# Fitting an antibody to a helix-turn-helix DNA binding protein

How does an antibody grip a surface rich in positive charges and polar groups? Burying such groups costs them their contact with water, so a binder must offer partners in return while also covering the nonpolar patches between them. That is the problem posed by this site on a helix-turn-helix DNA binding protein.

The target sequence is: MSDNEEHAERRPRWATKAEAAQHLGVHPNTVTRWANDGRITTYHFGPRLIRFDLNEIDAMGTAAAVRRS

The starting antibody Fv is: VH: QVQLQQSGPRLVRPSQTLSLTCAISGDSVSNTEYSWSWIRQSPSRGLEWLGRTSYYGRWYNDYAVSVKSRITVNPDTSRNQFTLQLNSVTPEDTALYYCARVKDNDDSLPGQYFDYWGQGTLVTVSS VL: QSALTQPASVSGSPGQSITISCTGTSSNFGSSYSVNWYQQHPDKAPKVLLYEVNRRASGVSSRFSGSKSGNTASLTISGLQAEDQADYHCSSVTSSGLHVFGGGTKLTVL

Computed backbone of the complex, before any changes:
Amino acid sequence: MSDNEEHAERRPRWATKAEAAQHLGVHPNTVTRWANDGRITTYHFGPRLIRFDLNEIDAMGTAAAVRRS
Amino acid sequence: QVQLQQSGPRLVRPSQTLSLTCAISGDSVSNTEYSWSWIRQSPSRGLEWLGRTSYYGRWYNDYAVSVKSRITVNPDTSRNQFTLQLNSVTPEDTALYYCARVKDNDDSLPGQYFDYWGQGTLVTVSS
Amino acid sequence: QSALTQPASVSGSPGQSITISCTGTSSNFGSSYSVNWYQQHPDKAPKVLLYEVNRRASGVSSRFSGSKSGNTASLTISGLQAEDQADYHCSSVTSSGLHVFGGGTKLTVL
């Protein structure tokens, strides 16, 4: 399977703020701060419904952006 | 039903440490869904958030910039309470102090608000 | 240190509608920021009325509504009643998770 085919077929793994925080090993307030700083993308499905893509988060790959609980 | 019961001295001398306690019933200080804050109120400054503690695998603290060098908020899981310590107080720290629970709506950024408050403790800083 | 700005006082007669404003700057209260509203009767702790601009807390009358446009949020109380006489505080959360409050508004019901 080529990188282009994996990328084209990959679907978002939608997560809430708390689920993203657990995945990253950080406090939900850290997710908020990183989202506001533009380090991670906030996806808006409506004015009151946000989600994060765990696949995008996993792909960021920088040590400064990833923390464990 | 969640209740927050405050206790602590009402008179503190300048340069001393202000210490207050907030006892929690109907919930746990280590409940990962919530955070626990101190807020104060004075006629000249209105409501002012001071700081919070929260548990997510370990304890996290966040403090307002204005008091960050002097404040500590400590949880106590065995007594199901959390405390405020504010060092080196001056008369400007005279205020009505509240503890409060922070609800964080997981669908918002940020989605935080104070859903339960303690009864308030008026603390006077005077020689 | 920029607090949110509220009028010091507003007044209305029973049955009327009144609006309390809360204004910040584009950097601390722009379109991406939310607002919470708290009601405080004399000698009582505040209690949440609205969160996330216009969501009512449990048990709060539908007479209370909220809106936010640009740098200004509004709390509207329709069908004003004597028990609505209280202080009203707006609040928001900064991008780094710190809470800020407005200076408070005293509502008098005449």

All structures and effects on binding here come from computation rather than measurement, and they may be mistaken. Numbering is sequential along each chain, with no antibody scheme. Antibody residues carry VH or VL, and residues without a chain name belong to the target. Each variant is built on and compared with the baseline, the best design so far.

## VH Y60N and VH D106E

VH Tyr60 in CDR-H2 rests against His27. VH Asp106 in CDR-H3 hydrogen-bonds to Thr16 and the backbone of Lys17 and Ala18. What happens when the ring becomes an amide and the acid grows by one carbon?

Predicted affinity decreases, and the starting design remains the baseline. No reliable bound structure emerges, so contacts cannot explain the loss or assign it to either substitution.

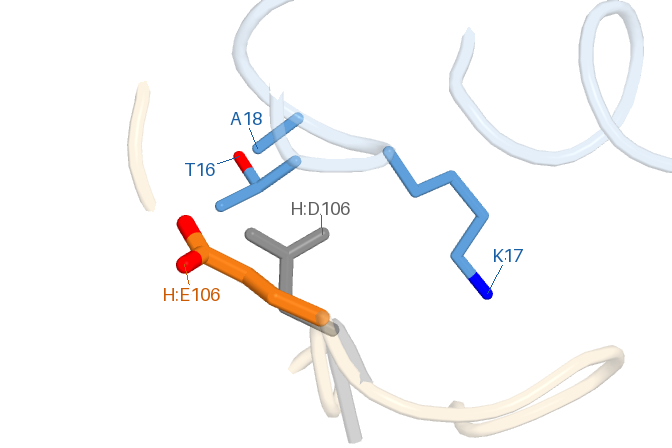
VH D106E beside Thr16, Lys17 and Ala18, with the old side chain gray, the new one orange and target residues blue. Only one of the repeated predictions is pictured each time, with dashes for its possible hydrogen bonds; a bond that most other predictions lack is treated as absent in the text.

## VH Y56W

VH Tyr56 in CDR-H2 lies against His27 and Pro28. How does a larger aromatic ring fare here?

The variant ranks higher and becomes the baseline. Tryptophan keeps both contacts, reaches Ala18 and Ala21, and hydrogen-bonds to the Val26 backbone, although VH Asp106 loses its packing against Thr16. The broad indole probably suits these small helical side chains, covering them while offering its NH to a backbone carbonyl.

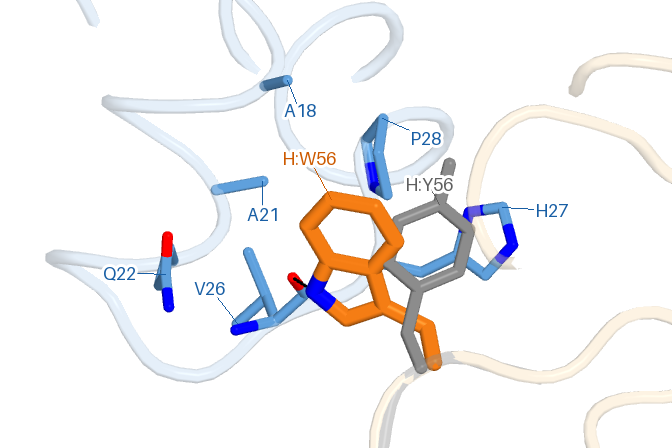
VH Y56W with Ala18, Ala21, Gln22, Val26, His27 and Pro28.

## VH S54T

VH Ser54 in CDR-H2 hydrogen-bonds to His27. Threonine keeps the hydroxyl and adds a methyl group. Does that matter?

Predicted affinity decreases sharply, so serine stays. The complex cannot be modelled with confidence, which leaves crowding by the methyl group as only a guess.

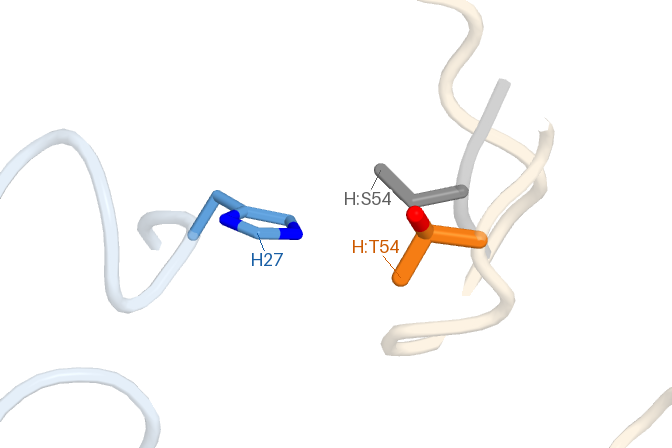
VH S54T next to His27.

## VL R55W

VL Arg55 in CDR-L2 presses against Arg48, putting two positive charges close together. What does a neutral tryptophan do in its place?

The ranking hardly moves, and the baseline is kept. Tryptophan also lies against Arg48, without the like charge. The repulsion may be mild to begin with, perhaps because water screens it.

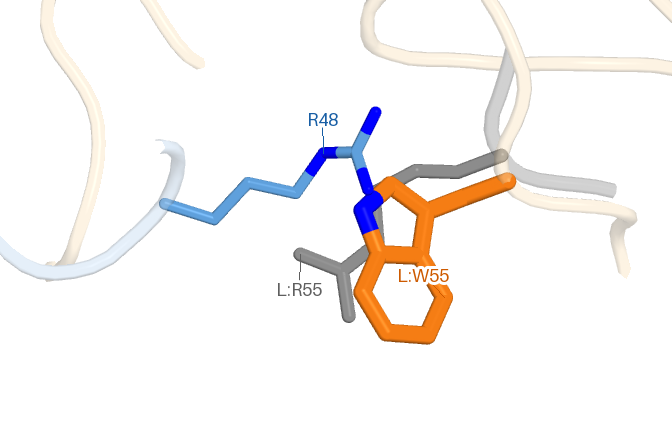
VL R55W next to Arg48.

## VH S35M

VH Ser35 in CDR-H1 has no steady contact with the target. What follows from a longer, nonpolar methionine?

Predicted affinity increases, and the substitution is carried forward. Methionine only grazes His27 and Asn29, so direct contacts explain little. It may fill spare space or support the neighboring loops.

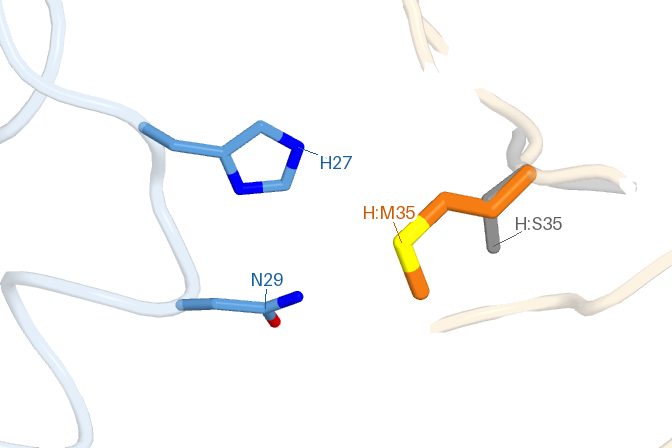
VH S35M with His27 and Asn29.

## VH S54T alongside VH Met35

With VH Met35 in place, VH Ser54 still hydrogen-bonds to His27. How does threonine fare in this setting?

It ranks lower and is set aside. Threonine touches His27 but makes no hydrogen bond to it, suggesting that a branched side chain sits awkwardly beside the ring.

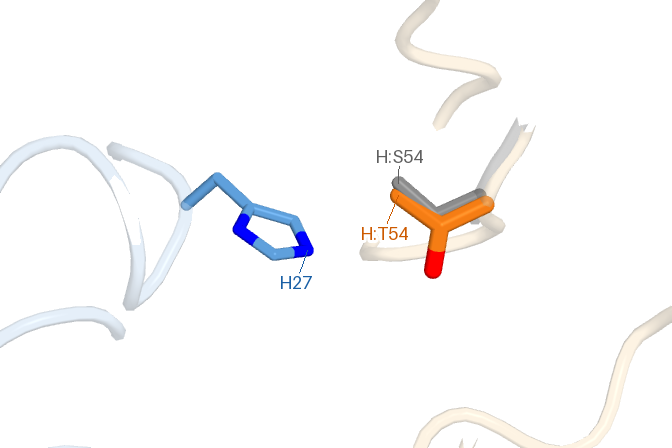
VH S54T and the target's His27.

## VH P110F and VL G97L

VH Pro110 in CDR-H3 touches Thr32, while VL Gly97 in CDR-L3 makes no lasting contact. What comes of larger hydrophobic side chains at both positions?

The pair ranks higher, and both substitutions join the baseline. Phenylalanine covers Thr32 and Asn36, and leucine meets Asn29, Thr32 and Arg33. Arg33 gains a salt bridge to framework residue VH Asp62, though it also comes near the positive VH Arg52. The VH Leu109 backbone gains a hydrogen bond to Thr32, while some packing against Lys17 and Thr42 is lost. Fuller coverage of this helix probably drives the gain, but neither substitution can be credited alone.

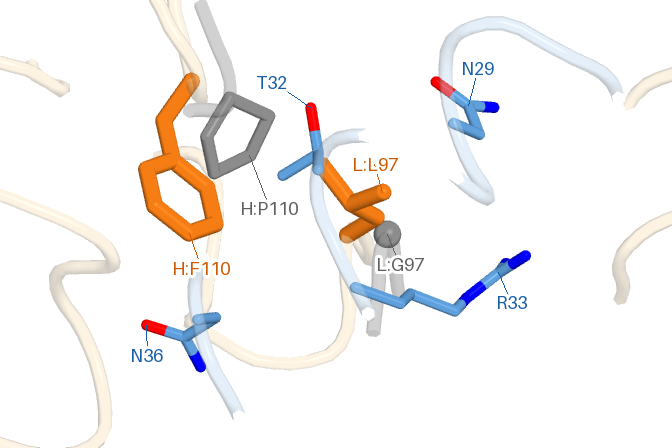
VH P110F and VL G97L with Asn29, Thr32, Arg33 and Asn36.

## VH S54G

What if VH Ser54 loses its side chain altogether, including the hydroxyl that bonds to His27?

Predicted affinity is about the same, and serine is retained. Glycine makes no steady contact, and the VH Asn105 backbone loses a hydrogen bond to Lys17. The bond to His27 thus looks dispensable, so threonine's trouble more likely comes from its bulk.

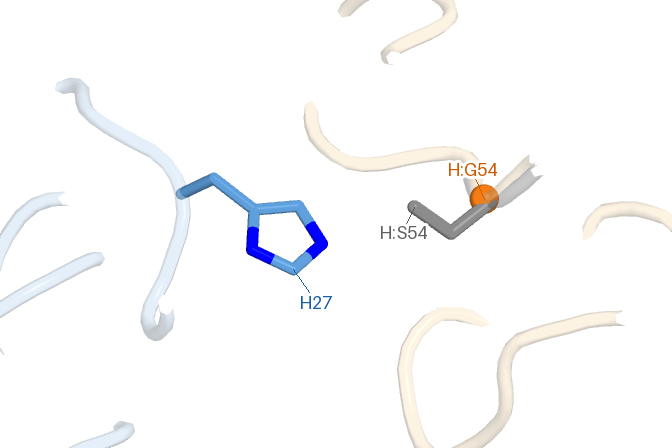
VH S54G near His27.

## VL N54S

VL Asn54 in CDR-L2 hydrogen-bonds to Arg48. Does a shorter polar side chain change anything?

The variant ranks level with the baseline and is not adopted. Serine also bonds to Arg48, whose flexible side chain can probably reach an oxygen on either residue.

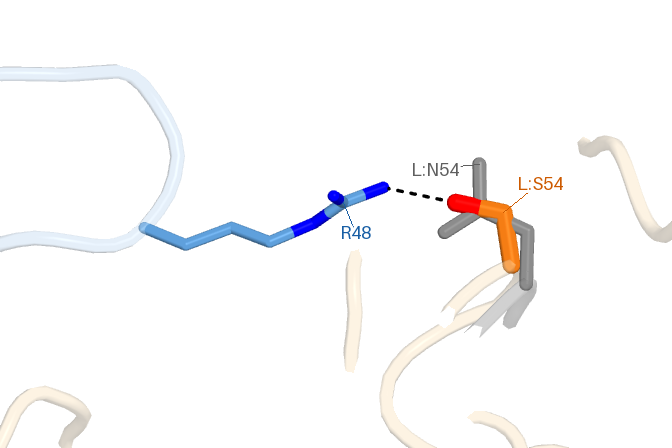
VL N54S beside Arg48.

## VH N105D

VH Asn105 in CDR-H3 hydrogen-bonds to Lys17 through its backbone. What does a negative charge do here?

Predicted affinity holds steady, leaving the baseline as it is. Aspartate keeps the backbone bond but forms no salt bridge, probably because its side chain lies too far from the target's charges.

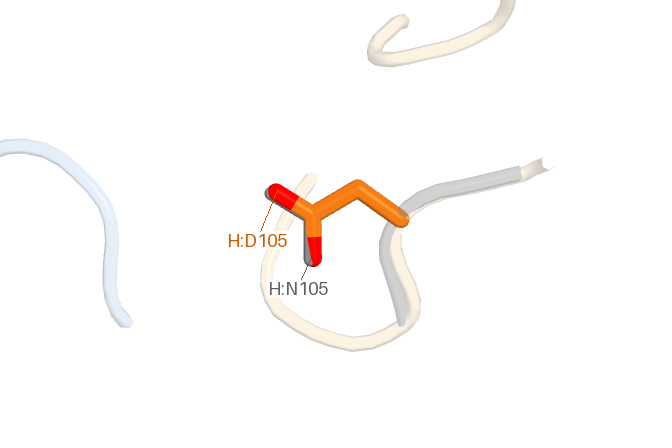
VH N105D, with no target residue close enough to be drawn.

## VH N105R

And if VH Asn105, with that backbone bond to Lys17, becomes a long, positive arginine?

This too ranks about the same, and asparagine stays. Arginine preserves the bond and adds one to the Arg48 backbone, while VH Asp106 settles against Thr16 and VL Glu52 against Arg48. The cost of restraining a long side chain may offset these additions.

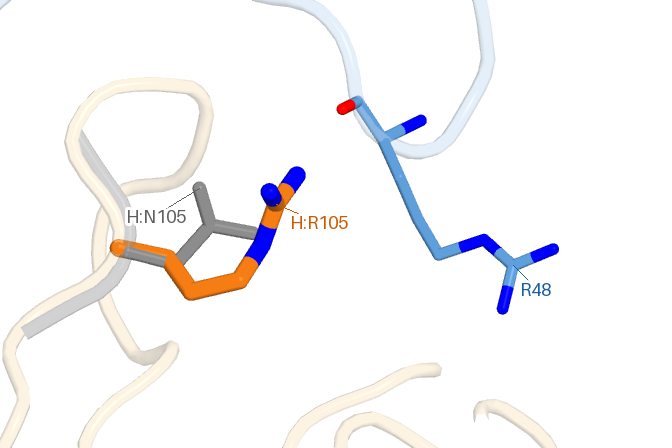
VH N105R with Arg48.

## VH Y60Q

The ring of VH Tyr60 leans on His27. How does a flexible glutamine compare?

There is little change in predicted affinity, and tyrosine is kept. Glutamine also lies against His27, so this contact does not appear to need an aromatic ring.

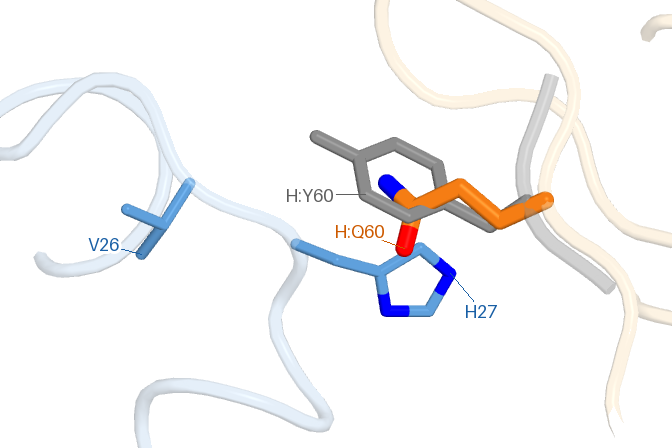
VH Y60Q with Val26 and His27.

## VH D106S and VL Y33M

VH Asp106 bonds to Thr16 and the backbone of Lys17 and Ala18, while VL Tyr33 in CDR-L1 rests on Arg48. What happens with serine and methionine in their respective places?

The variant ranks lower and is dropped. Serine retains bonds to the target backbone but loses Thr16, and methionine has no steady contact. The contacts of VH Asn105 with Lys17 and VH Phe110 with Asn36 also disappear. A carboxylate suits the exposed NH groups at the start of a helix, so its removal may be costly, but uncovering Arg48 could matter too.

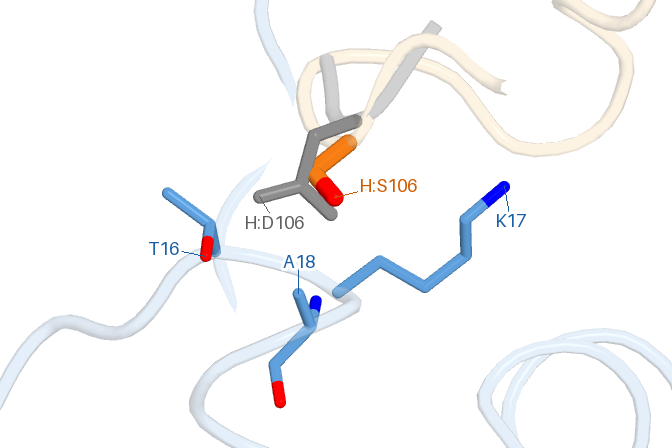
VH D106S with Thr16, Lys17 and Ala18.

## VH F110I

VH Phe110 spans Thr32 and Asn36. What is the effect of a smaller, branched isoleucine?

Predicted affinity is essentially unchanged, and phenylalanine remains. Isoleucine only brushes Lys17, Thr32 and Asn36. Nearby contacts shift: among other changes, the VL Ser95 backbone bonds to Asn36 and VH Leu109 leaves Ile50. Either the rearrangement compensates or the ring contributes little.

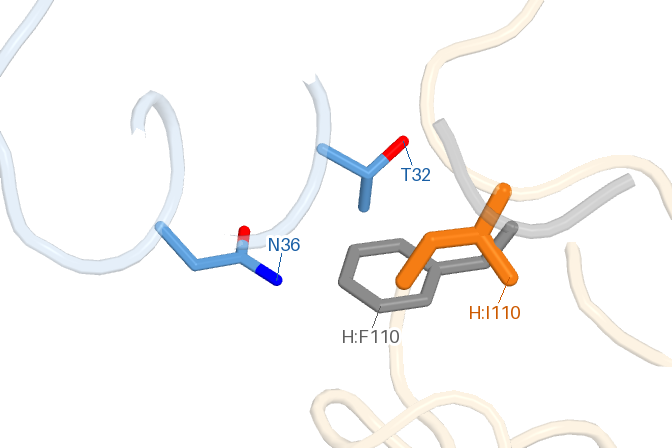
VH F110I with Thr32 and Asn36.

## VH D104Y and VH S108W

Both of these CDR-H3 positions engage Lys17, VH Asp104 through a salt bridge and VH Ser108 through its backbone. How does the interface respond to two large aromatics?

A large decrease in predicted affinity follows, and neither is kept. Tyrosine touches Pro28, but the salt bridge is gone. Tryptophan keeps the backbone bond and meets Arg48, while VL Tyr33 loses Arg48 and VH Trp56 loses a contact with Gln22. Depriving Lys17 of its countercharge is a plausible cause, as is the added bulk.

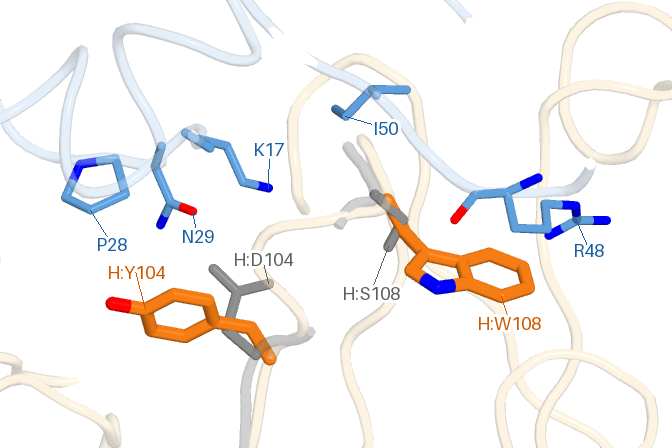
VH D104Y and VH S108W with Lys17, Pro28, Asn29, Arg48 and Ile50.

## VH S108L

What if VH Ser108, whose backbone bonds to Lys17, alone becomes leucine?

The variant ranks alongside the baseline, which stands. Leucine keeps that bond and reaches Arg48, though the bond from VH Asn105 to Lys17 is lost. Some bulk seems acceptable here, which casts suspicion on VH D104Y in the previous pair without clearing the larger tryptophan.

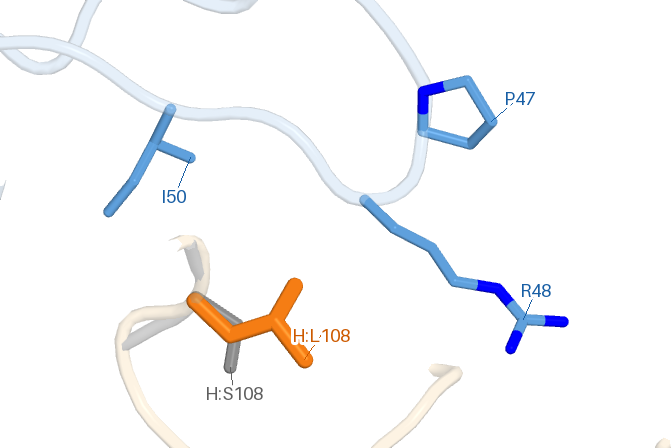
VH S108L with Pro47, Arg48 and Ile50.

## VH Y60S

What happens when VH Tyr60, which lies against His27, shrinks to serine?

Predicted affinity barely shifts, and the baseline is retained. Serine makes only glancing contact with His27, while VH Asp106 regains packing against Lys17. Since this position accepts both glutamine and serine, VH D106E is the likelier source of the first variant's loss, although it is never tested alone.

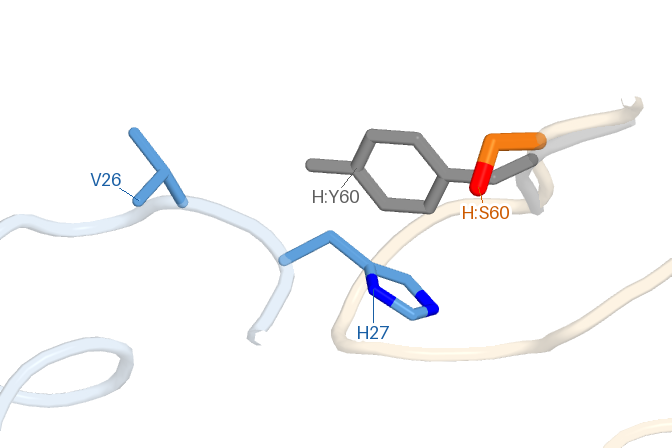
VH Y60S with Val26 and His27.

## What this target wants from a binder

The best design combines VH S35M, VH Y56W, VH P110F and VL G97L, and it ranks far higher than the start.

Its sequence is: VH: QVQLQQSGPRLVRPSQTLSLTCAISGDSVSNTEYMWSWIRQSPSRGLEWLGRTSYWGRWYNDYAVSVKSRITVNPDTSRNQFTLQLNSVTPEDTALYYCARVKDNDDSLFGQYFDYWGQGTLVTVSS VL: QSALTQPASVSGSPGQSITISCTGTSSNFGSSYSVNWYQQHPDKAPKVLLYEVNRRASGVSSRFSGSKSGNTASLTISGLQAEDQADYHCSSVTSSLLHVFGGGTKLTVL

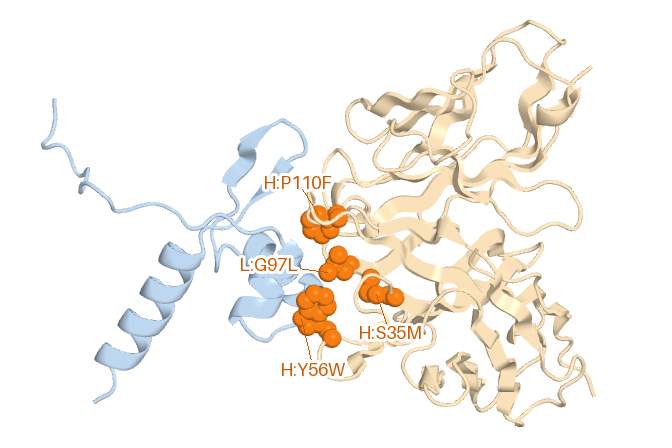
The whole final complex, with the target pale blue, the binder pale orange and side chains that differ from the start as orange spheres.

The predictions favor an acidic CDR-H3, with VH Asp104 pairing with Lys17 and VH Asp106 bonding to the stretch from Thr16 to Ala18. Variants that replace either rank lower, though each includes a second substitution. VH Asp107 pairs with Arg51 and bonds to the Ile50 backbone, and VH Leu109 covers Thr32, Ala35 and Ile50, but neither is varied.

Around this core, the predictions favor hydrophobic coverage: tryptophan at VH 56 over Ala18, Ala21 and Pro28, methionine at VH 35, and leucine at VL 97 together with phenylalanine or isoleucine at VH 110 near Thr32. VH 60, VH 105, VH 108, VL 54 and VL 55 tolerate the single substitutions tried, with no clear gain.

For predicted affinity, the things to avoid are a branched threonine at VH 54, where serine or glycine fits, and changes that disturb the aspartates around Lys17.